# Tuning a nanobody against ribosomal protein bS20

The target is bS20 from Erysipelotrichaceae, a protein of the small ribosomal subunit. The sequence used here may cover just one domain.

Target sequence: MAIIASNAKRTKTNRKSEAANKSQRSSLKTSLRSFNSAIESGDKEKAEILFNQSNSLLDKSITSNIHHKNYVARKKSDLSLKLNSLK

The binder is a nanobody of 119 residues.

Starting design: QVQLVESGGGLVQAGGSLRLSCGASGTISSFNEMGWYRQASGKQRELVASIRSSGRAAYADSVKGRFTISRDNAKNTVYLQMNSLKPEDTAVYYCKAEQETRPDDYEYWGQGTQVTVSS

A model of the two together, with the target as the first chain:
Amino acid sequence: MAIIASNAKRTKTNRKSEAANKSQRSSLKTSLRSFNSAIESGDKEKAEILFNQSNSLLDKSITSNIHHKNYVARKKSDLSLKLNSLK
Amino acid sequence: QVQLVESGGGLVQAGGSLRLSCGASGTISSFNEMGWYRQASGKQRELVASIRSSGRAAYADSVKGRFTISRDNAKNTVYLQMNSLKPEDTAVYYCKAEQETRPDDYEYWGQGTQVTVSS
């Protein structure tokens, strides 16, 4: 059995020249964290609102070249599964 | 520097059980979320189950009632108990851990462990 590790991937840069993209990345990250918090607390109504908001921000991240479409598709699927778990 | 190592995969008869484990090593703080994904041949990787540090779990509909996710926060280890296995559960199972830090979030993935369910 090999102990070969997965590597962490950073999804942003701290450069001054990317200040406009920083705001968009921050908004998406905030929305995703808020969604996870709503899931954690079992607040289905808030989770549904944040689900829609996060999907919209994920779609925008493709056109802004922040995330690849494959990443976005996986994240949308994950959000759907988590929202459905709040029965 | 974080390393995720899966174990517990193998070949099993339909109706059987397996327990997957995934431990984290390296210089580690705690993870906000850990989970299991799977990828069958020719299909996209899909979330099977996830668990927050609080213990709140989420499951794909296809595995509800058959699989149970749990975690040991002190060991940064996540487990997947898989009961009543079906041939359609055949896939490579990947461990994922997610760490929410400032300024960024980090995702870590294991190499995967094969689960094969024979009819």

The site is helical. On the target, Lys29, Arg33, Asn36, Ile39 and Glu40 form one stretch, and Tyr71, Arg74, Lys75, Asp78, Leu81, Lys82, Ser85 and Leu86 form another. The nanobody meets them with its three CDR loops and part of its framework. Numbering runs sequentially along each chain and follows no antibody scheme.

All structures and outcomes here are computed, and no affinity has been measured. Each mutant is built on the best design so far and compared with it, and every substitution is in the binder.

## R52K

Is the R52K mutant predicted to bind the target more tightly than the starting design?

Prediction: No; binding is weaker. Arg52, in CDR2, rests against the target's Asn36 and Glu40 and forms a salt bridge with the latter. Lysine keeps the charge but lacks arginine's broad, flat tip. The mutant has no reliable modelled pose, so its contacts cannot tell us what is lost.

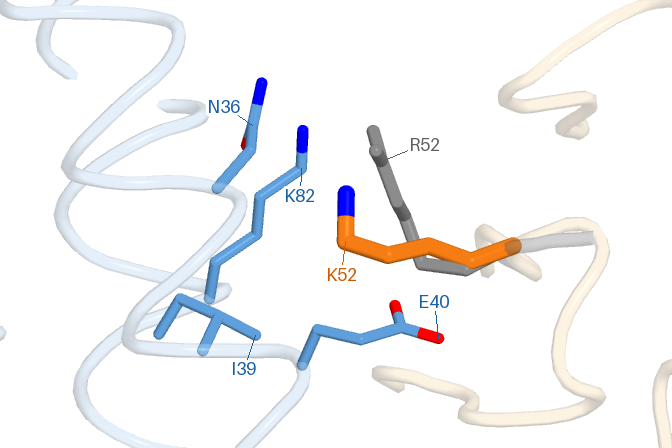
R52K laid onto the earlier design's pose, with the old side chain gray, the new one orange and the target's Asn36, Ile39, Glu40 and Lys82 blue. Dashes in these pictures mark polar contacts in a single prediction; only those that persist from model to model count as bonds in the text.

## R52H

Is R52H expected to be deleterious to binding?

Prediction: Yes, deleterious. Histidine is shorter and mostly uncharged, so it may struggle to replace arginine against the target's Asn36 and Glu40. The pose is again uncertain, and Arg52 stays.

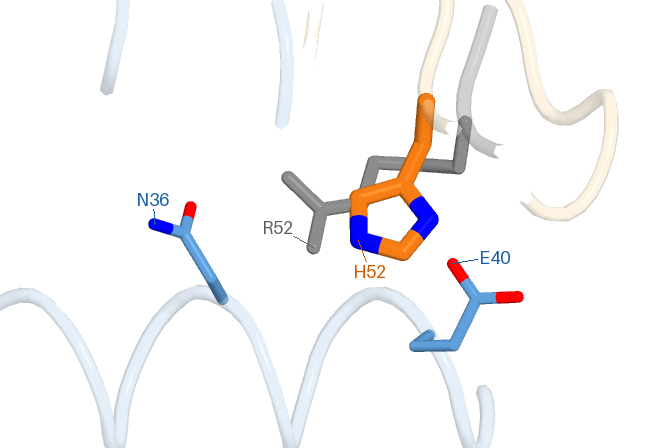
R52H beside the target's Asn36 and Glu40.

## R56K

Assume R56K is introduced. Is binding predicted to drop?

Prediction: No, it's predicted to rise. Arg56, in CDR2, lies against the target's Ile39 and hydrogen bonds to its backbone. Lys56 settles against Glu40 instead, where a positive charge plausibly suits the acidic neighbor. The gain comes even though the binder's Pro103 loses a backbone hydrogen bond to the target's Lys29. This mutant becomes the best design so far.

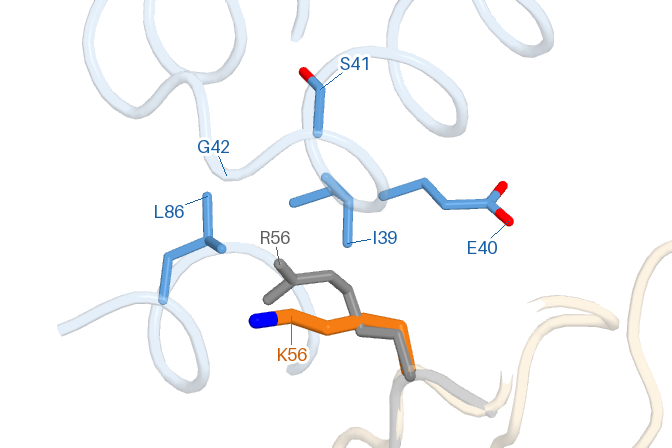
R56K with target residues Ile39, Glu40, Ser41, Gly42 and Leu86.

## S53I

Does S53I tighten predicted binding relative to the best design so far?

Prediction: No, binding is essentially unchanged. Ser53, in CDR2, only grazes the target's Glu40, and isoleucine does the same. The added bulk seems to find nothing to cover, and is not kept.

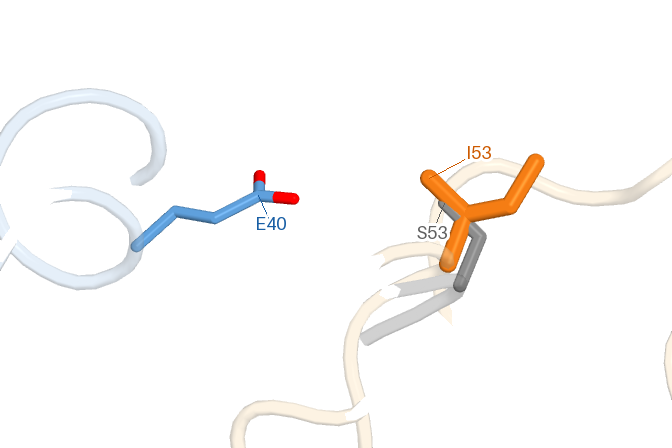
S53I near the target's Glu40.

## D104E

Is D104E predicted to harm binding?

Prediction: No, it is neutral. Asp104, in CDR3, forms a salt bridge with the target's Lys29, and the longer glutamate preserves it. A flexible lysine can probably meet either acid. Asp104 remains.

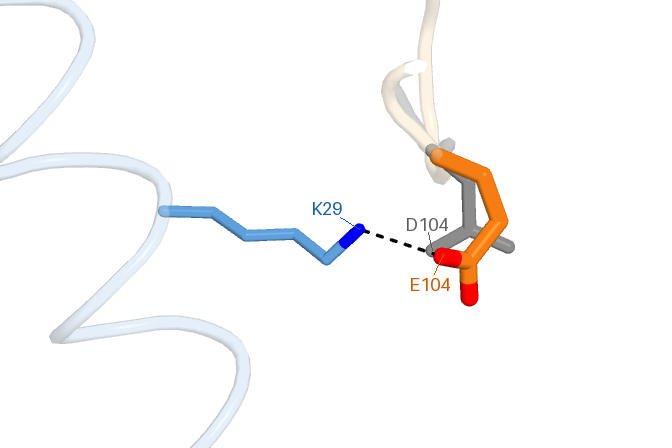
D104E and the target's Lys29.

## Y59T

Suppose Y59T is made. Is binding expected to fall?

Prediction: No, it should stay level. Tyr59, in CDR2, hydrogen bonds through its backbone to the target's Ser85. Thr59 only brushes Leu81 and Ser85, while the binder's Pro103 regains its backbone bond to Lys29. The aromatic ring appears dispensable, but the substitution is not carried forward.

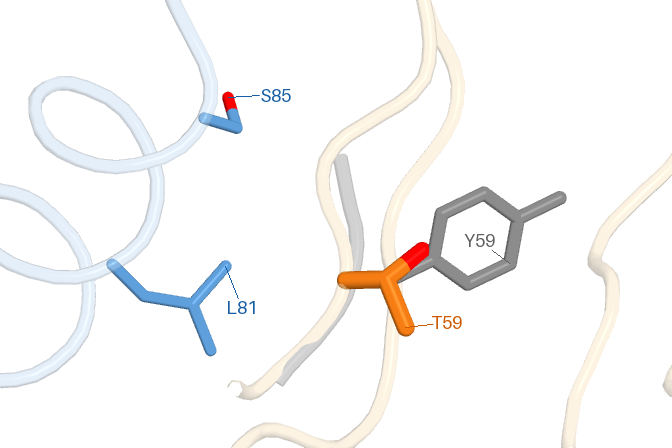
Y59T alongside the target's Leu81 and Ser85.

## R52N

Is the R52N mutant modelled as a tighter binder than the best design so far?

Prediction: No; binding is far weaker. Asparagine gives up both the charge and the reach that arginine brings to the target's Asn36 and Glu40. A short polar side chain may leave this patch uncovered, though no dependable pose emerges to check that.

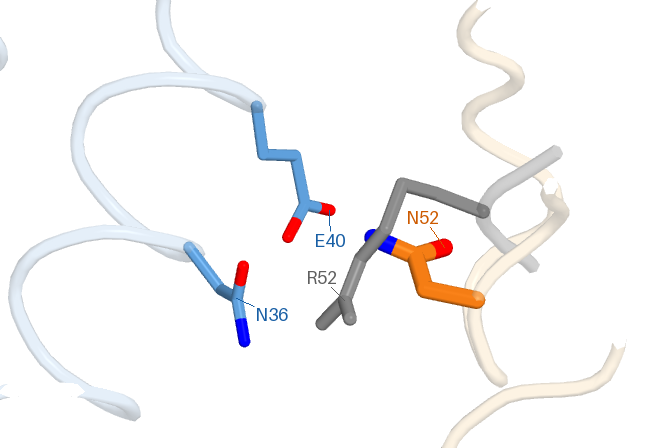
R52N with Asn36 and Glu40 of the target.

## R52Q

Is R52Q deleterious to predicted binding?

Prediction: Yes, deleterious. Glutamine still reaches the target's Glu40, but the salt bridge and the packing against Asn36 are gone. The binder's Asp104 also loses its salt bridge to Lys29. Touching Glu40 is apparently not enough, and Arg52 stays.

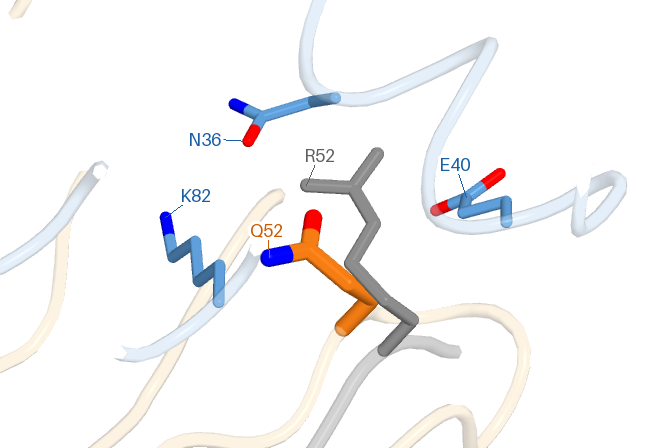
R52Q among the target's Asn36, Glu40 and Lys82.

## D105V

With D105V in place, is binding predicted to drop?

Prediction: Yes, it's predicted to drop. Asp105, in CDR3, forms a salt bridge with the target's Arg33. Valine has no charge to offer and makes only glancing contact with Lys29 and Arg33. The framework's Trp109 also stops packing against the target's Arg74. This basic patch seems to need an acid, so Asp105 is retained.

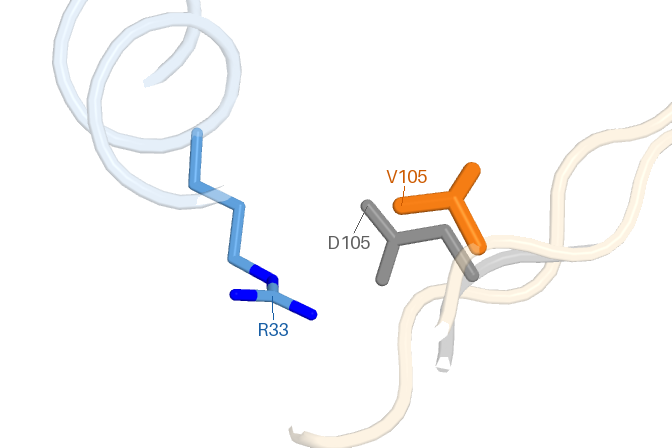
D105V facing the target's Arg33.

## E98T

Should we expect E98T to bind more tightly than the best design so far?

Prediction: No; binding is weaker. Glu98, in CDR3, forms a salt bridge with the target's Lys75 in the starting design, though by now it makes only light contact. Thr98 has no consistent partner on the target.

Other contacts go too: the binder's Arg52 leaves Asn36, Glu107 loses its salt bridge to Arg74, and Trp109 lifts off that same arginine. Glu98 may help seat the binder against this positive surface, and it stays.

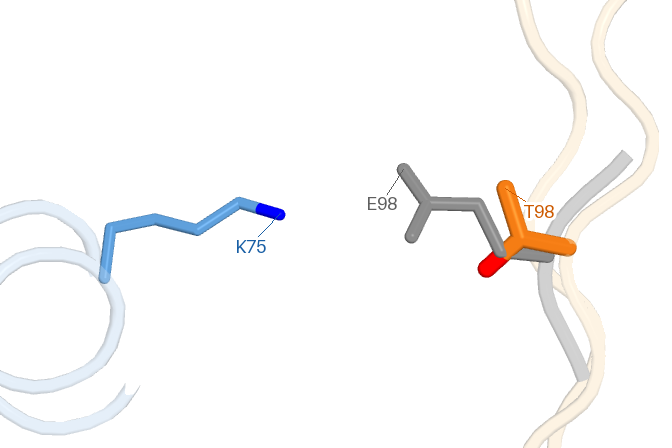
E98T near the target's Lys75.

## S53A

Is S53A expected to hurt binding?

Prediction: No, it is neutral. Removing the hydroxyl ends the faint contact with the target's Glu40. Together with S53I, this suggests that position 53 contributes little. Serine stays.

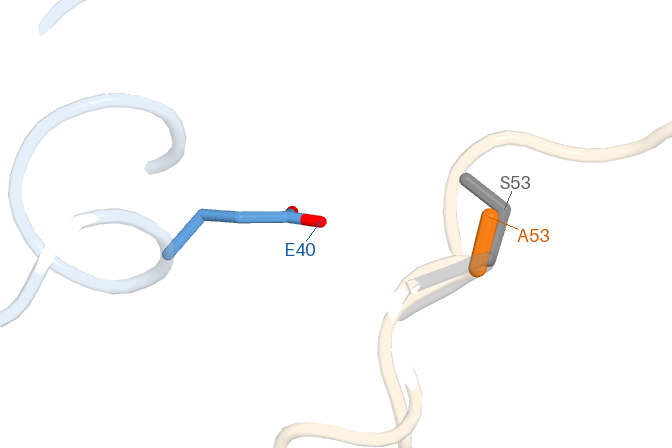
S53A and the target's Glu40.

## R52F/Y59S/P103E

Assume R52F, Y59S and P103E are introduced together. Is binding predicted to drop?

Prediction: No, it's predicted to rise by a large margin. Phe52 gives up the salt bridge to the target's Glu40 but lies across Asn36, Ile39 and Glu40. A flat, nonpolar ring is a plausible match for Ile39 and the carbon-rich stems of its neighbors.

Ser59 loses the backbone bond that Tyr59 makes to the target's Ser85 and only skims that residue and Leu81. In CDR3, Pro103 hardly meets the target's Lys29, whereas Glu103 makes a backbone hydrogen bond to it and brings negative charge nearby. The binder's Asp105 now packs against Lys29 as well.

No mutant isolates these substitutions, so the credit is shared, but the result suggests that position 52 can do without a positive charge. All three carry forward in the new best design so far.

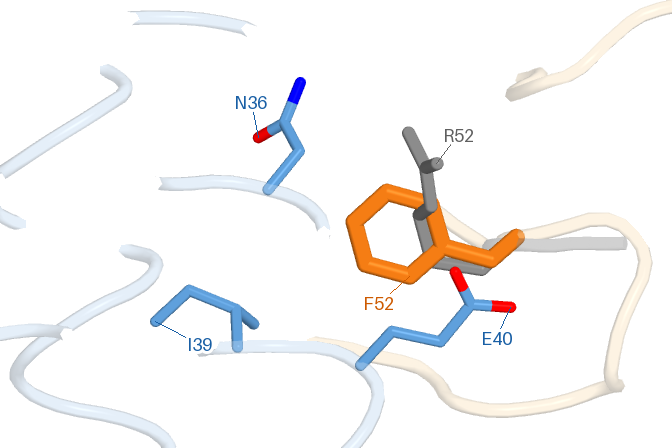
R52F with the target's Asn36, Ile39 and Glu40.

## E100Y

Is the E100Y mutant predicted to bind more tightly than the best design so far?

Prediction: No, binding is essentially unchanged. Glu100, in CDR3, packs against the target's Arg33. Tyrosine keeps that contact and adds a hydrogen bond to Asn36. The new bond may simply offset the loss of an acid near a basic patch. Glu100 remains.

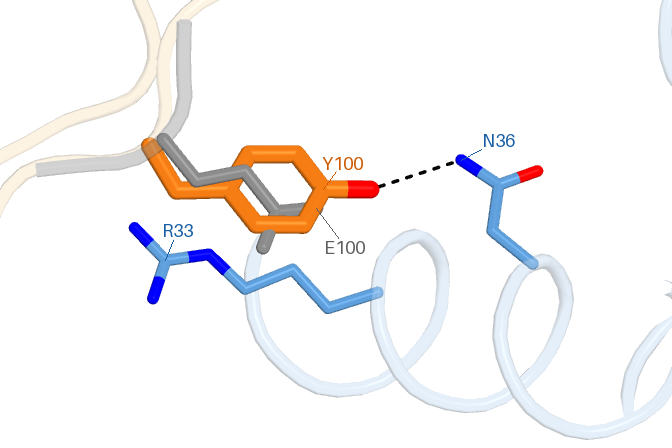
E100Y beside the target's Arg33 and Asn36.

## K56D/K96T/D104G

Is K56D/K96T/D104G deleterious to modelled binding?

Prediction: Yes, severely. Beforehand, Lys56 rests on the target's Glu40, Lys96 in CDR3 sits near the like charges of Arg74 and Lys75, and Asp104 lightly touches Lys29 and Arg33. The mutant cannot be placed with confidence, so any explanation is tentative.

Asp56 could repel Glu40, and Gly104 could loosen CDR3. Thr96 removes a like charge, but its own effect cannot be separated from theirs. None is kept.

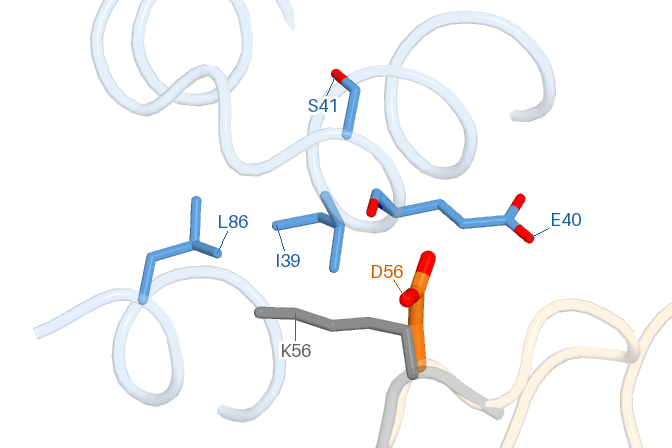
K56D laid onto the earlier design's pose, with the target's Ile39, Glu40, Ser41 and Leu86.

## S50D/D104S/E107K

Suppose S50D, D104S and E107K are combined. Is binding expected to fall?

Prediction: Yes, it's expected to fall. In CDR2, Asp50 turns serine's slight contact with the target's Lys82 into packing and a salt bridge. Ser104, like the aspartate before it, just brushes Lys29 and Arg33. In CDR3, Glu107's salt bridges to Arg74 and Lys75 vanish, and Lys107 only grazes Tyr71.

Elsewhere, the binder's Glu33 gains a hydrogen bond to Asn36, while Ala58 comes off Lys82 and Trp109 comes off Arg74. The charge reversal at 107 is the likeliest cause of the decline, though it is not tested alone. The set is dropped.

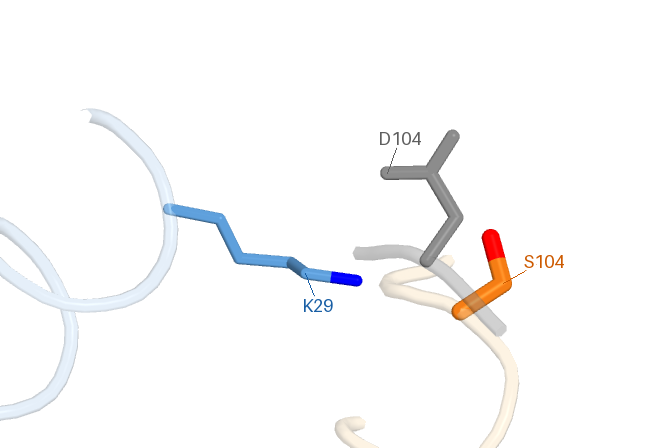
D104S near the target's Lys29.

## F52W/S54G/S59N

Does F52W/S54G/S59N give tighter predicted binding than the best design so far?

Prediction: No; binding is far weaker. Trp52 keeps phenylalanine's contacts with the target's Asn36, Ile39 and Glu40 and extends to Lys82, which the binder's Ala58 no longer packs against. Ser54, in CDR2, both packs against Glu40 and hydrogen bonds to it, while Gly54 offers only a backbone bond. Asn59 keeps a faint contact with Leu81 but not with Ser85.

The larger ring may crowd the site, or glycine may make the loop too flexible. The contacts do not settle why the loss is so large, and none of the three is kept.

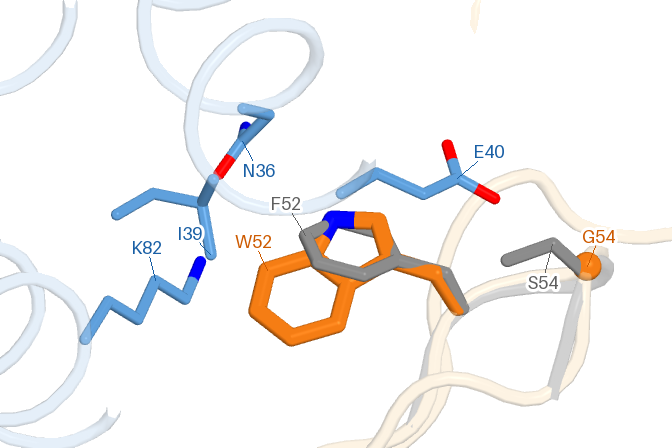
F52W and S54G, with the old binder laid onto the new pose, beside the target's Asn36, Ile39, Glu40 and Lys82.

## K96W

Is K96W predicted to be deleterious to binding?

Prediction: No; it is advantageous. Lys96 holds a positive charge close to the target's Arg74 and Lys75. Tryptophan removes that charge and touches Arg74 only lightly, while the framework's Tyr37 gains a hydrogen bond to the same arginine.

Relief from repulsion is a reasonable explanation. Since Thr96 also removes the charge and appears only in a much poorer triple mutant, we cannot say whether any neutral residue would do. K96W is kept.

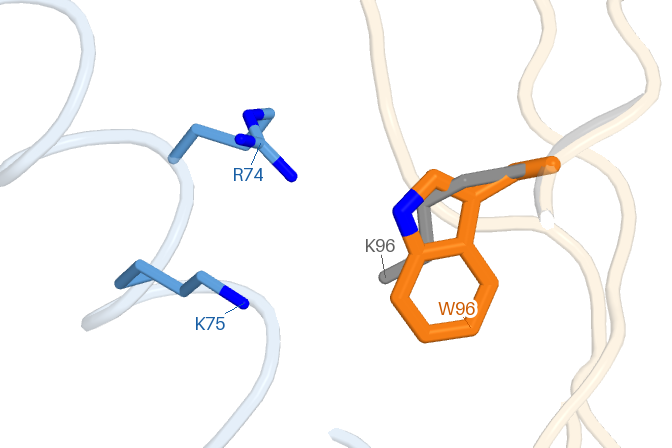
K96W with the target's Arg74 and Lys75.

## The resulting design

The best design overall carries R52F/R56K/Y59S/K96W/P103E. It is predicted to bind far better than the starting design, and its interface is modelled with confidence.

Final design: QVQLVESGGGLVQAGGSLRLSCGASGTISSFNEMGWYRQASGKQRELVASIFSSGKAASADSVKGRFTISRDNAKNTVYLQMNSLKPEDTAVYYCWAEQETREDDYEYWGQGTQVTVSS

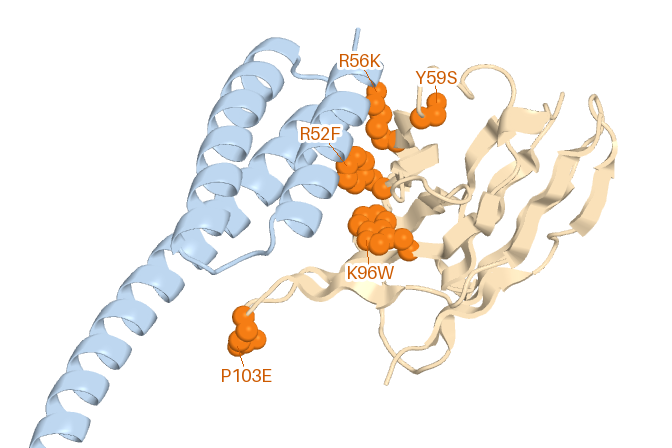
The whole final complex, with the target pale blue, the binder pale orange and the side chains that differ from the start as orange spheres.

## What this target wants from a binder

The predictions favor an acidic CDR3 against the target's basic residues. The binder's Asp105 pairs with Arg33, Glu98 with Lys75, and Glu107 with Arg74 and Lys75. The backbones of Thr101 and Glu103 add hydrogen bonds to Arg33 and Lys29. Avoid removing the acids at 98 and 105, and be wary of positive charge at 96 or 107. At 96, tryptophan is preferred to lysine.

Around the target's Asn36, Ile39 and Glu40, the favored combination has phenylalanine at 52, serine at 54 and lysine at 56. Lysine, histidine, asparagine and glutamine at 52 all fare worse than arginine. Trp52, Gly54 and Asp56 are suspect, though each appears only alongside other substitutions.

The rest of the modelled interface is worth preserving, although most of it is untested. The binder's Glu33, in CDR1, forms a salt bridge with Lys82, Ala58 packs against that lysine, and the backbone of Ser59 bonds to Ser85. In the framework, Tyr37 hydrogen bonds to Arg74 and Asp78, Trp109 lies against Arg74, and Leu47 and Ala60 cover Leu81. Binder positions 53, 59, 100 and 104 tolerate the single substitutions tried, with no predicted gain.